Researcher: The target is a DsbA family protein from Pseudomonadota: MDKDKNVIYVGDPMCSWCYGFANTIRGLRDLFGARVRFRLVMGGLRPDGTHIADDQYTGFLRGHWAEVGQRTGQPFRFDILKRTGWVYDTEKACRAVVAMRRIDPQAEWDYFAAAQKGFYHDNHDPNDPRSYARLAHALGVSESDFLAAYQGEDAIGETQQDFAWARQIGVSSFPTVVLQDAKGLRALTVGYRPLEILQPLMAQWLDG

The starting nanobody, numbered sequentially rather than by an antibody scheme, is: EVQLVESGGGLVQAGGSLRLSCVASGITLDGNVTAWYRQPPGNERDWVATIYGDKTYYADSVKGRFTVSRDNAKNTLYLQMNSLEPEDTATYYCWDDEENIWGQGTLVTVSS

Computed backbone of the complex, before any changes:
């Protein structure tokens, strides 16, 4: 483990390209996770979003998700787009990930991936804390412990710190993967790229 | 129609073993967060074990005695229960995160 290097993934569970990126980031972690630490940072795509899902907006999302699915191979389902009234506010999903990070950091990455799938495939209401708590429970964290963390000042504050850090380093689009070493920060990718493109770049950075 | 159907429950002596099965139709378990829960008589439903991809998670009360697994070709979740104790007596439920779907349950009774 190289202690002077970090790979930092800035993403959001309700970002379609982040969901499309799920296999790439998992592949990078599988290949390089023993050599370098991977950190997950919530980017906050729409952290104060107020857009209510209506027929026009869900029609747009359907087309967009279909494109992302075609380009990435990720399986999108459209059941959530048949429901209106939910708000496209991504802070709630990000805070759920931060709450899990605070309780069980070993489950953070699995929870992030499952929360993405919950929204894009499994018809989870992104505004309902019970959906997030139920998922936490299935990963070994009681619903009451999760909800206490999710609603607590520490998780709210840490989520805002993640957002602020991403903005401070100039990350405004997701997914973004940043390489950190003694020379500073540099982008591995801004936006989706498949594993086979990023894998040799990671190896070169770690070997040199 | 989406269904989870549990089987394999029954009466067993303490120290014995059982293997529970949960057959899914209408959804594909591979890639989902899929779990076993149990409800002891007169008590609330407790989490037992989860499989998600290649990872498994266990409640402290069953670690080392129970093993969760999935057969993707049969679209079936399993729970291998060894060293059973009377406290394991419960109705066991299969759950899948997709659609928050539950099975009907299978009763396990462990006699002393």

Modeller: All structures and effects here come from computation, not from experiment.

Researcher: What does Glu99→Lys do in the binder's CDR3?

Modeller: It is predicted to destabilize the complex greatly. Glu99 makes a backbone-to-backbone hydrogen bond with target Asp122 and lies near the negative Asp79. Reversing its charge looks attractive, yet no reliable binding pose emerges, which the contacts don't explain.

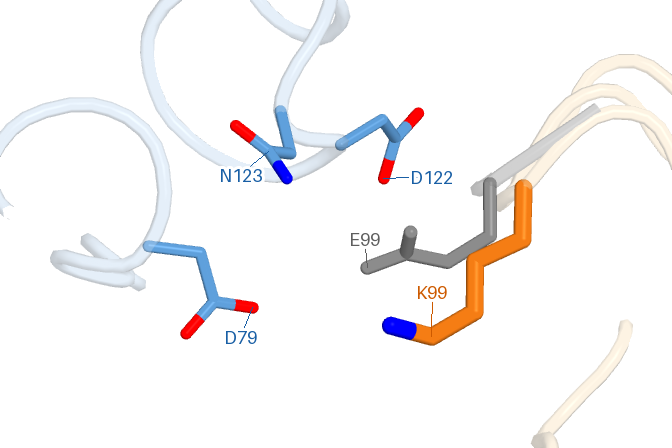
Glu99→Lys near target Asp79, Asp122 and Asn123, with the old side chain gray, the new one orange and target residues blue. Dashes in these pictures mark polar contacts in a single prediction; the description keeps to bonds found in a majority of the models.

Researcher: And Asp97→Ser together with Glu99→Lys?

Modeller: That pair comes out ahead in the prediction and becomes the working design. Asp97 sat beside the like-charged target Asp122; serine hydrogen-bonds to it and keeps the backbone bond to His124. Lys99 retains its position's backbone bond. Since lysine alone fares badly, serine makes the difference here, probably by relieving repulsion.

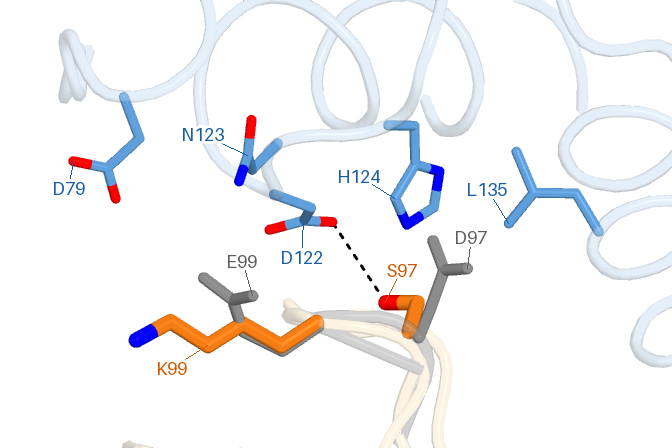
Asp97→Ser and Glu99→Lys with target Asp79, Asp122 and His124.

Researcher: What about Tyr52→Ser in CDR2?

Modeller: The modelled interface deteriorates sharply. Tyr52 rests against target Asp110 and Ala114, and with serine the binder cannot be placed confidently. The small side chain probably leaves that helical surface uncovered.

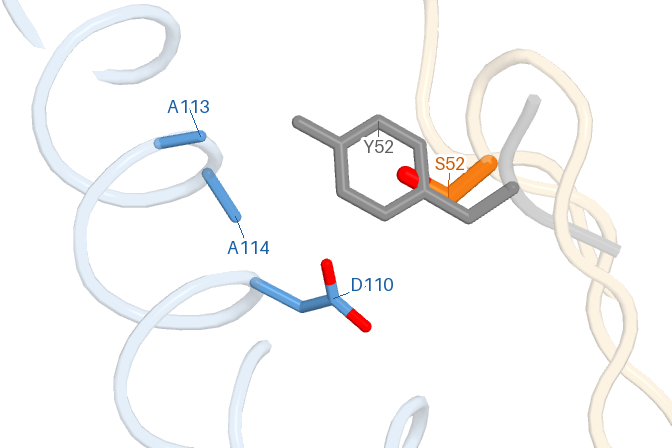
Tyr52→Ser with target Asp110, Ala113 and Ala114.

Researcher: How does Val33→Leu in CDR1 fare?

Modeller: It is predicted to stabilize the complex and is carried forward. Valine only grazes target Ala114 and Ala138, whereas leucine reaches Leu135, Ala138 and Leu139. The added hydrophobic contact seems to outweigh the loss of CDR3's hydrogen bonds to target Asp122.

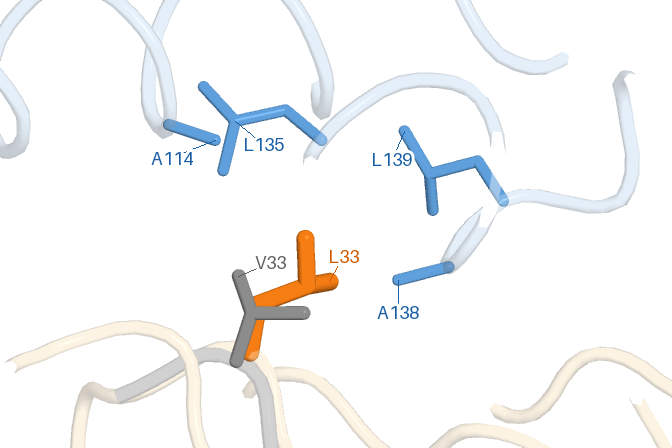
Val33→Leu with target Ala114, Leu135, Ala138 and Leu139.

Researcher: And Gly31→Tyr in the same loop?

Modeller: This design comes out behind in the prediction. Like glycine, tyrosine hardly reaches target Lys117, so the ring adds little, while binder Tyr52 loses contact with target Ala113.

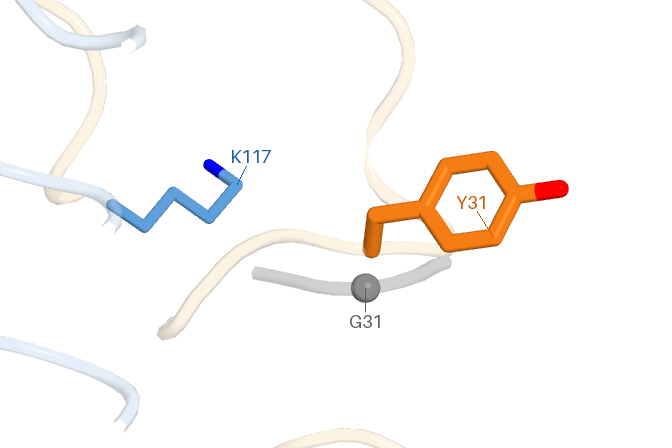
Gly31→Tyr with target Lys117.

Researcher: What happens with Asn32→Ser plus Tyr52→Leu?

Modeller: They are predicted to impair binding severely. Ser32 loses asparagine's hydrogen bond to target Lys117. Leu52 still touches target Asp110, but gives up Ala113 and Ala114, including the hydrogen bond to the latter's backbone. This design alone cannot divide the blame.

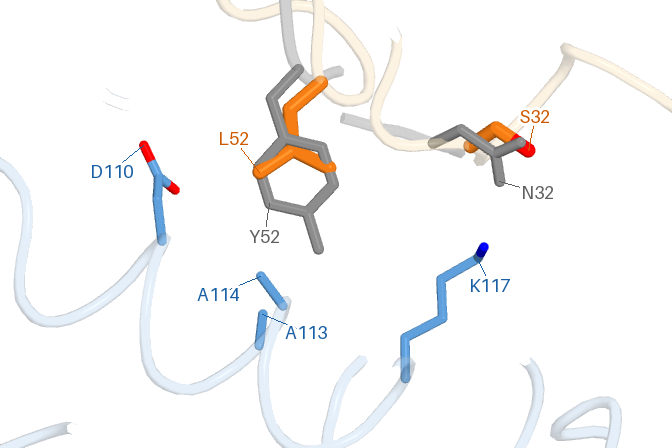
Asn32→Ser and Tyr52→Leu with target Asp110, Ala113, Ala114 and Lys117.

Researcher: What about Gly31→Val?

Modeller: The modelled interface deteriorates. Valine also just brushes target Lys117, and binder Leu33 loses contact with target Leu135. Glycine may allow a loop shape that valine and tyrosine disturb.

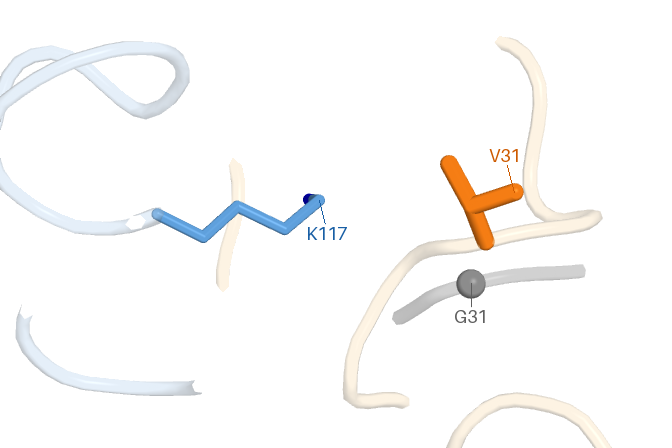
Gly31→Val with target Lys117.

Researcher: And Trp95→Leu in CDR3?

Modeller: It comes out far behind in the prediction. Trp95 lies against target Ala138, and the leucine design has no dependable pose. Hydrophobicity alone is apparently insufficient; the broad ring may also support the loop.

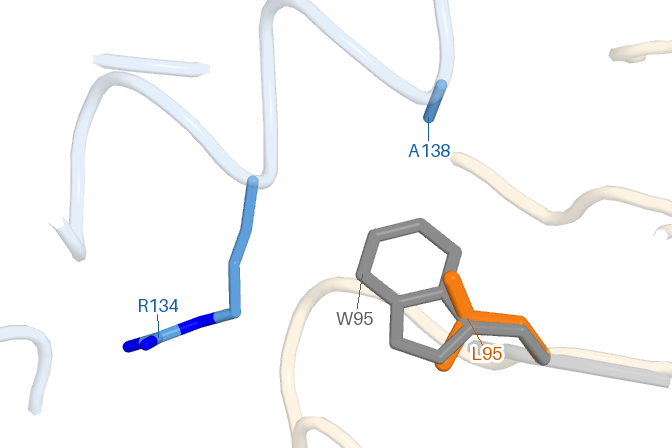
Trp95→Leu, overlaid on the earlier design's pose, with target Arg134 and Ala138.

Researcher: What do Tyr52→Phe and Ser97→Pro do together?

Modeller: They are predicted to destabilize the complex greatly, leaving its arrangement uncertain. Phenylalanine lacks the hydroxyl available for bonding to target Ala114. Proline restricts the backbone and removes its amide hydrogen where Ser97 bonds to target His124. Either mutation could be responsible.

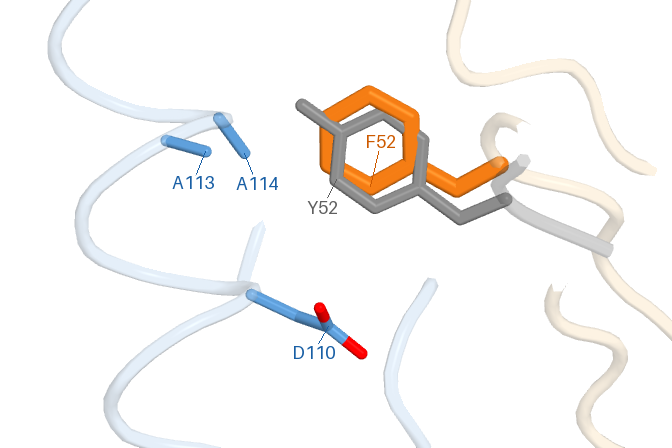
Tyr52→Phe with target Asp110, Ala113 and Ala114.

Researcher: How about Leu33→Pro?

Modeller: The modelled interface deteriorates badly, with no convincing pose. Proline probably cannot match leucine's reach to target Leu135, Ala138 and Leu139, and may distort the binder's backbone.

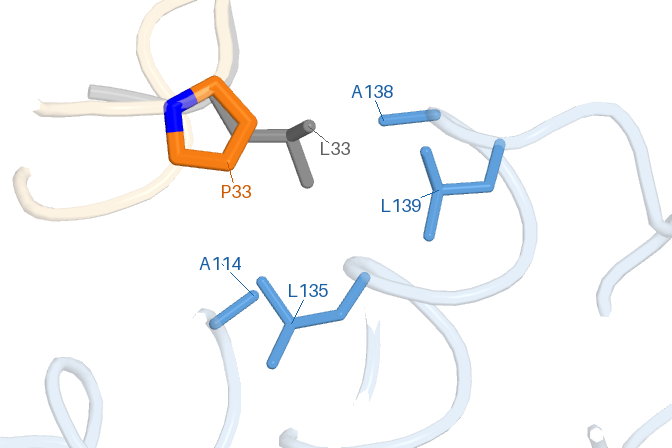
Leu33→Pro, overlaid on the earlier design's pose, with target Leu135, Ala138 and Leu139.

Researcher: And Leu33→Tyr?

Modeller: It is predicted to impair binding. Tyrosine leaves leucine's hydrophobic patch for target Ala114 and Lys117, while binder Tyr52 loses its packing against target Asp110 and Ala113. The larger ring may crowd its neighbour, and gains elsewhere don't compensate.

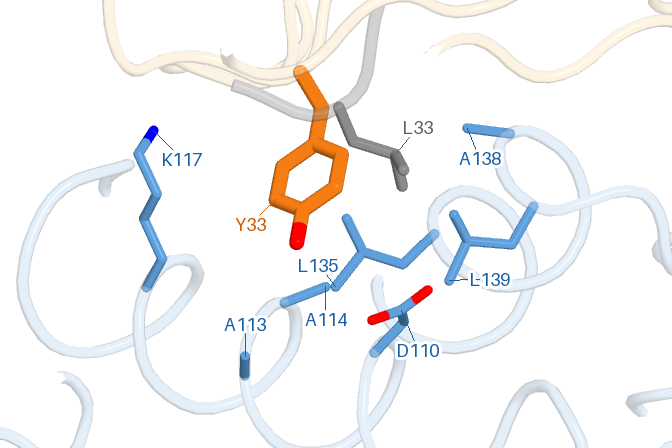
Leu33→Tyr with target Ala114, Lys117, Leu135, Ala138 and Leu139.

Researcher: What does Tyr52→Phe do alone?

Modeller: The modelled interface improves, and Phe52 joins the working design. The ring still covers target Asp110, Ala113 and Ala114, though the hydrogen bond goes. Binder Ser97 regains its bond to target Asp122, while binder Leu33 loses its hydrophobic contacts, so the source of the gain is unclear. The result does implicate Pro97 in the earlier pair.

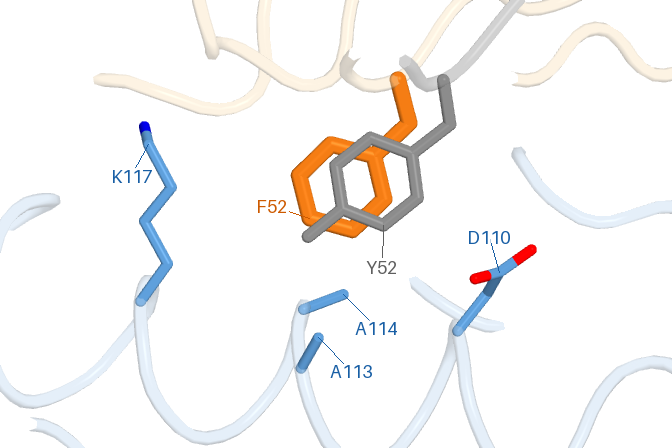
Tyr52→Phe with target Asp110, Ala113, Ala114 and Lys117.

Researcher: What about Gly31→Glu?

Modeller: The prediction is essentially unchanged, so glycine stays. Glutamate remains at the fringe of target Lys117, and a new contact between binder Glu98 and target His121 brings no clear benefit. Glycine thus seems not to be essential: this edge position may accept a polar side chain more readily than valine or tyrosine.

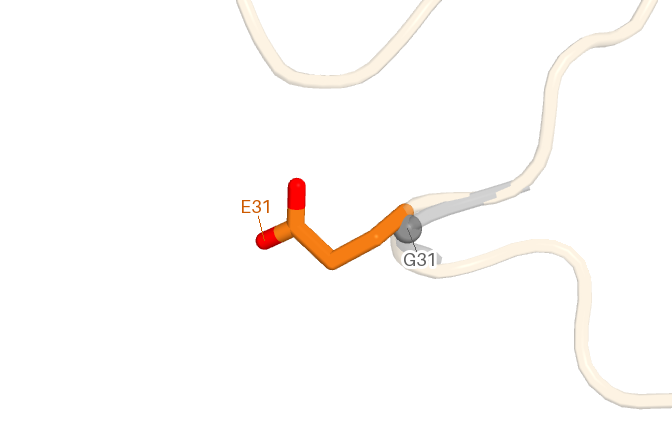
Gly31→Glu, with no target residue near enough to be drawn.

Researcher: And Lys55→Asp with Ser97→Gln?

Modeller: That design falls far behind in the prediction and has no trustworthy pose. In CDR2, Lys55 forms a salt bridge with target Asp110, despite lying near Arg26 and Arg29. Aspartate might suit those arginines but would repel Asp110. Glutamine may be too long to fit like serine beside target Asp122 and His124. The two effects cannot be separated.

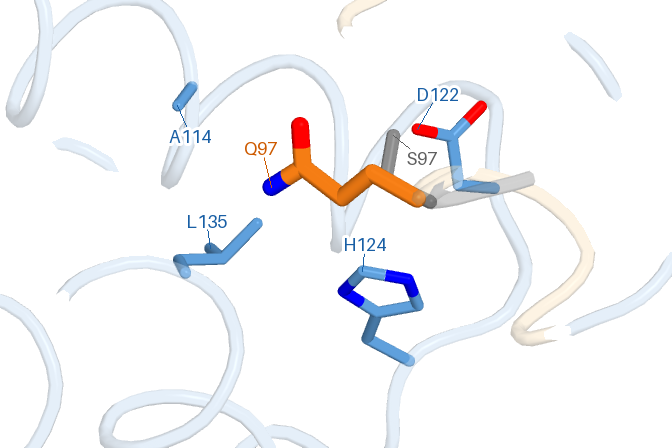
Ser97→Gln, overlaid on the earlier design's pose, with target Asp122 and His124.

Researcher: How does Glu98→Tyr in CDR3 fare?

Modeller: It is predicted to improve binding and is kept. Glutamate formed a salt bridge with target Arg77 but pressed against the negative Asp122. Tyrosine hydrogen-bonds to target Arg77 and Asp79 and lies against Arg77, His121 and Asp122. Broader contact without repulsion plausibly repays the lost salt bridge. Binder Leu33 also regains contact with target Ala138.

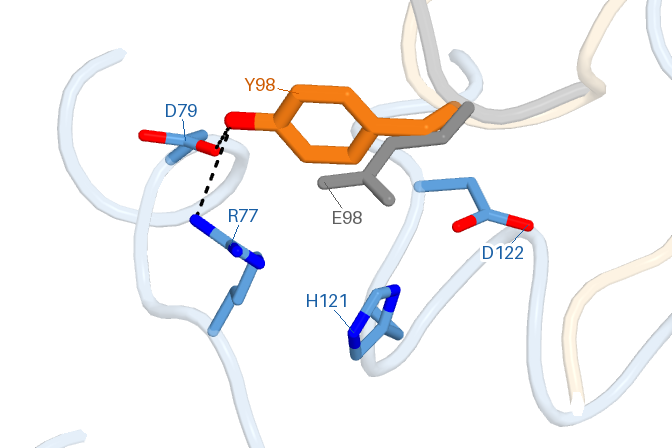
Glu98→Tyr with target Arg77, Asp79, His121 and Asp122.

Researcher: What about Asn32→Ser alone?

Modeller: It comes out about level in the prediction, and Asn32 stays. The hydrogen bond to target Lys117 disappears at little apparent cost. That points to Leu52 as the problem in the earlier pairing, although the working design has since changed.

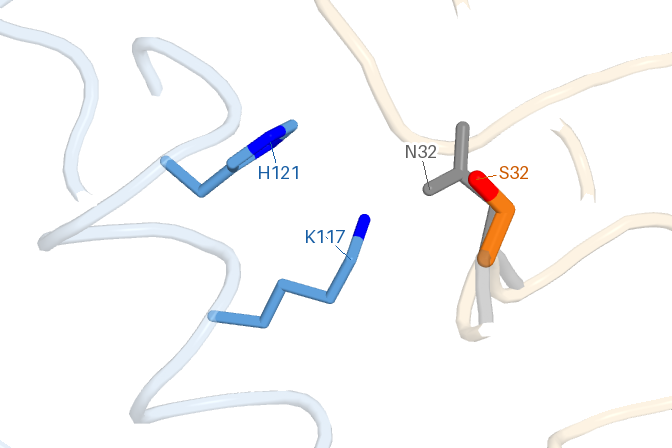
Asn32→Ser with target Lys117 and His121.

Researcher: And Phe52→Gly?

Modeller: It is predicted to destabilize the complex. Glycine only skims target Asp110 and abandons Ala113 and Ala114, while binder Lys55 loses its salt bridge. A new bridge from binder Asp54 to target Arg29 may soften the loss, though it puts Asp54 near target Asp30.

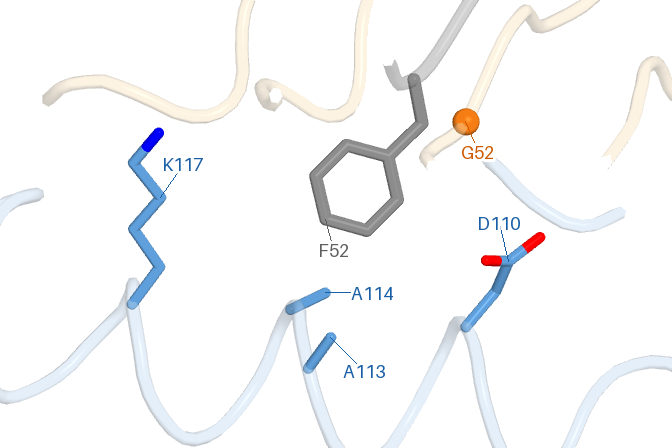
Phe52→Gly with target Asp110, Ala113, Ala114 and Lys117.

Researcher: What does Leu33→Lys do?

Modeller: It is predicted to impair binding severely, and no reliable pose remains. Leucine touches target Ala138 within a hydrophobic patch, where burying a charge is probably costly.

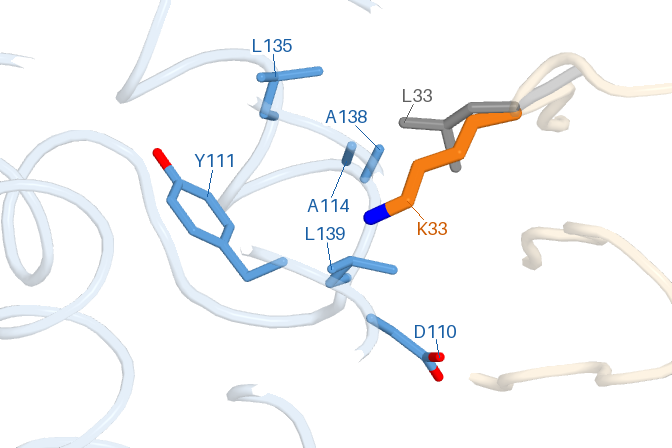
Leu33→Lys, overlaid on the earlier design's pose, with target Ala114, Leu135, Ala138 and Leu139.

Researcher: Which design is best overall?

Modeller: The one carrying Val33→Leu, Tyr52→Phe, Asp97→Ser, Glu98→Tyr and Glu99→Lys. It comes out far ahead of the start in the prediction, with a confidently modelled interface. Its sequence is: EVQLVESGGGLVQAGGSLRLSCVASGITLDGNLTAWYRQPPGNERDWVATIFGDKTYYADSVKGRFTVSRDNAKNTLYLQMNSLEPEDTATYYCWDSYKNIWGQGTLVTVSS

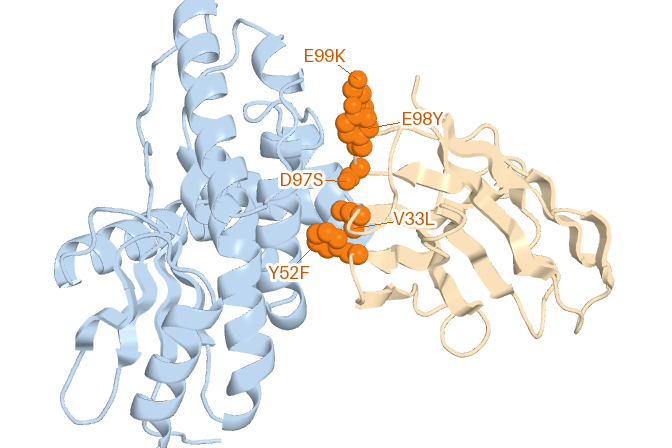
The whole final complex, with the target pale blue, the binder pale orange and side chains that differ from the start as orange spheres.

Researcher: What does this target want from a binder?

Modeller: The predictions favor nonpolar cover for two helical patches. Around target Ala138, they prefer leucine at binder position 33 and tryptophan at 95. Binder Tyr37, Trp47 and Thr50 also hydrogen-bond to that alanine's backbone, though no mutation tests them. Over target Asp110, Ala113 and Ala114, they favor an aromatic ring at 52, preferably phenylalanine, with binder Lys55 and Tyr57 supplying polar partners for Asp110.

Near target Asp122, they favor neutral hydrogen-bonding side chains over acids: a small serine at binder position 97 and tyrosine at 98. Binder Lys99 makes contact through its backbone, and its charge has no demonstrated benefit.

In the binder, the predictions argue against proline at 33 or 97, lysine or tyrosine at 33, removing the rings at 52 or 95, and valine or tyrosine at 31. The peripheral positions 31 and 32 tolerate the polar replacements tried, without predicted gain.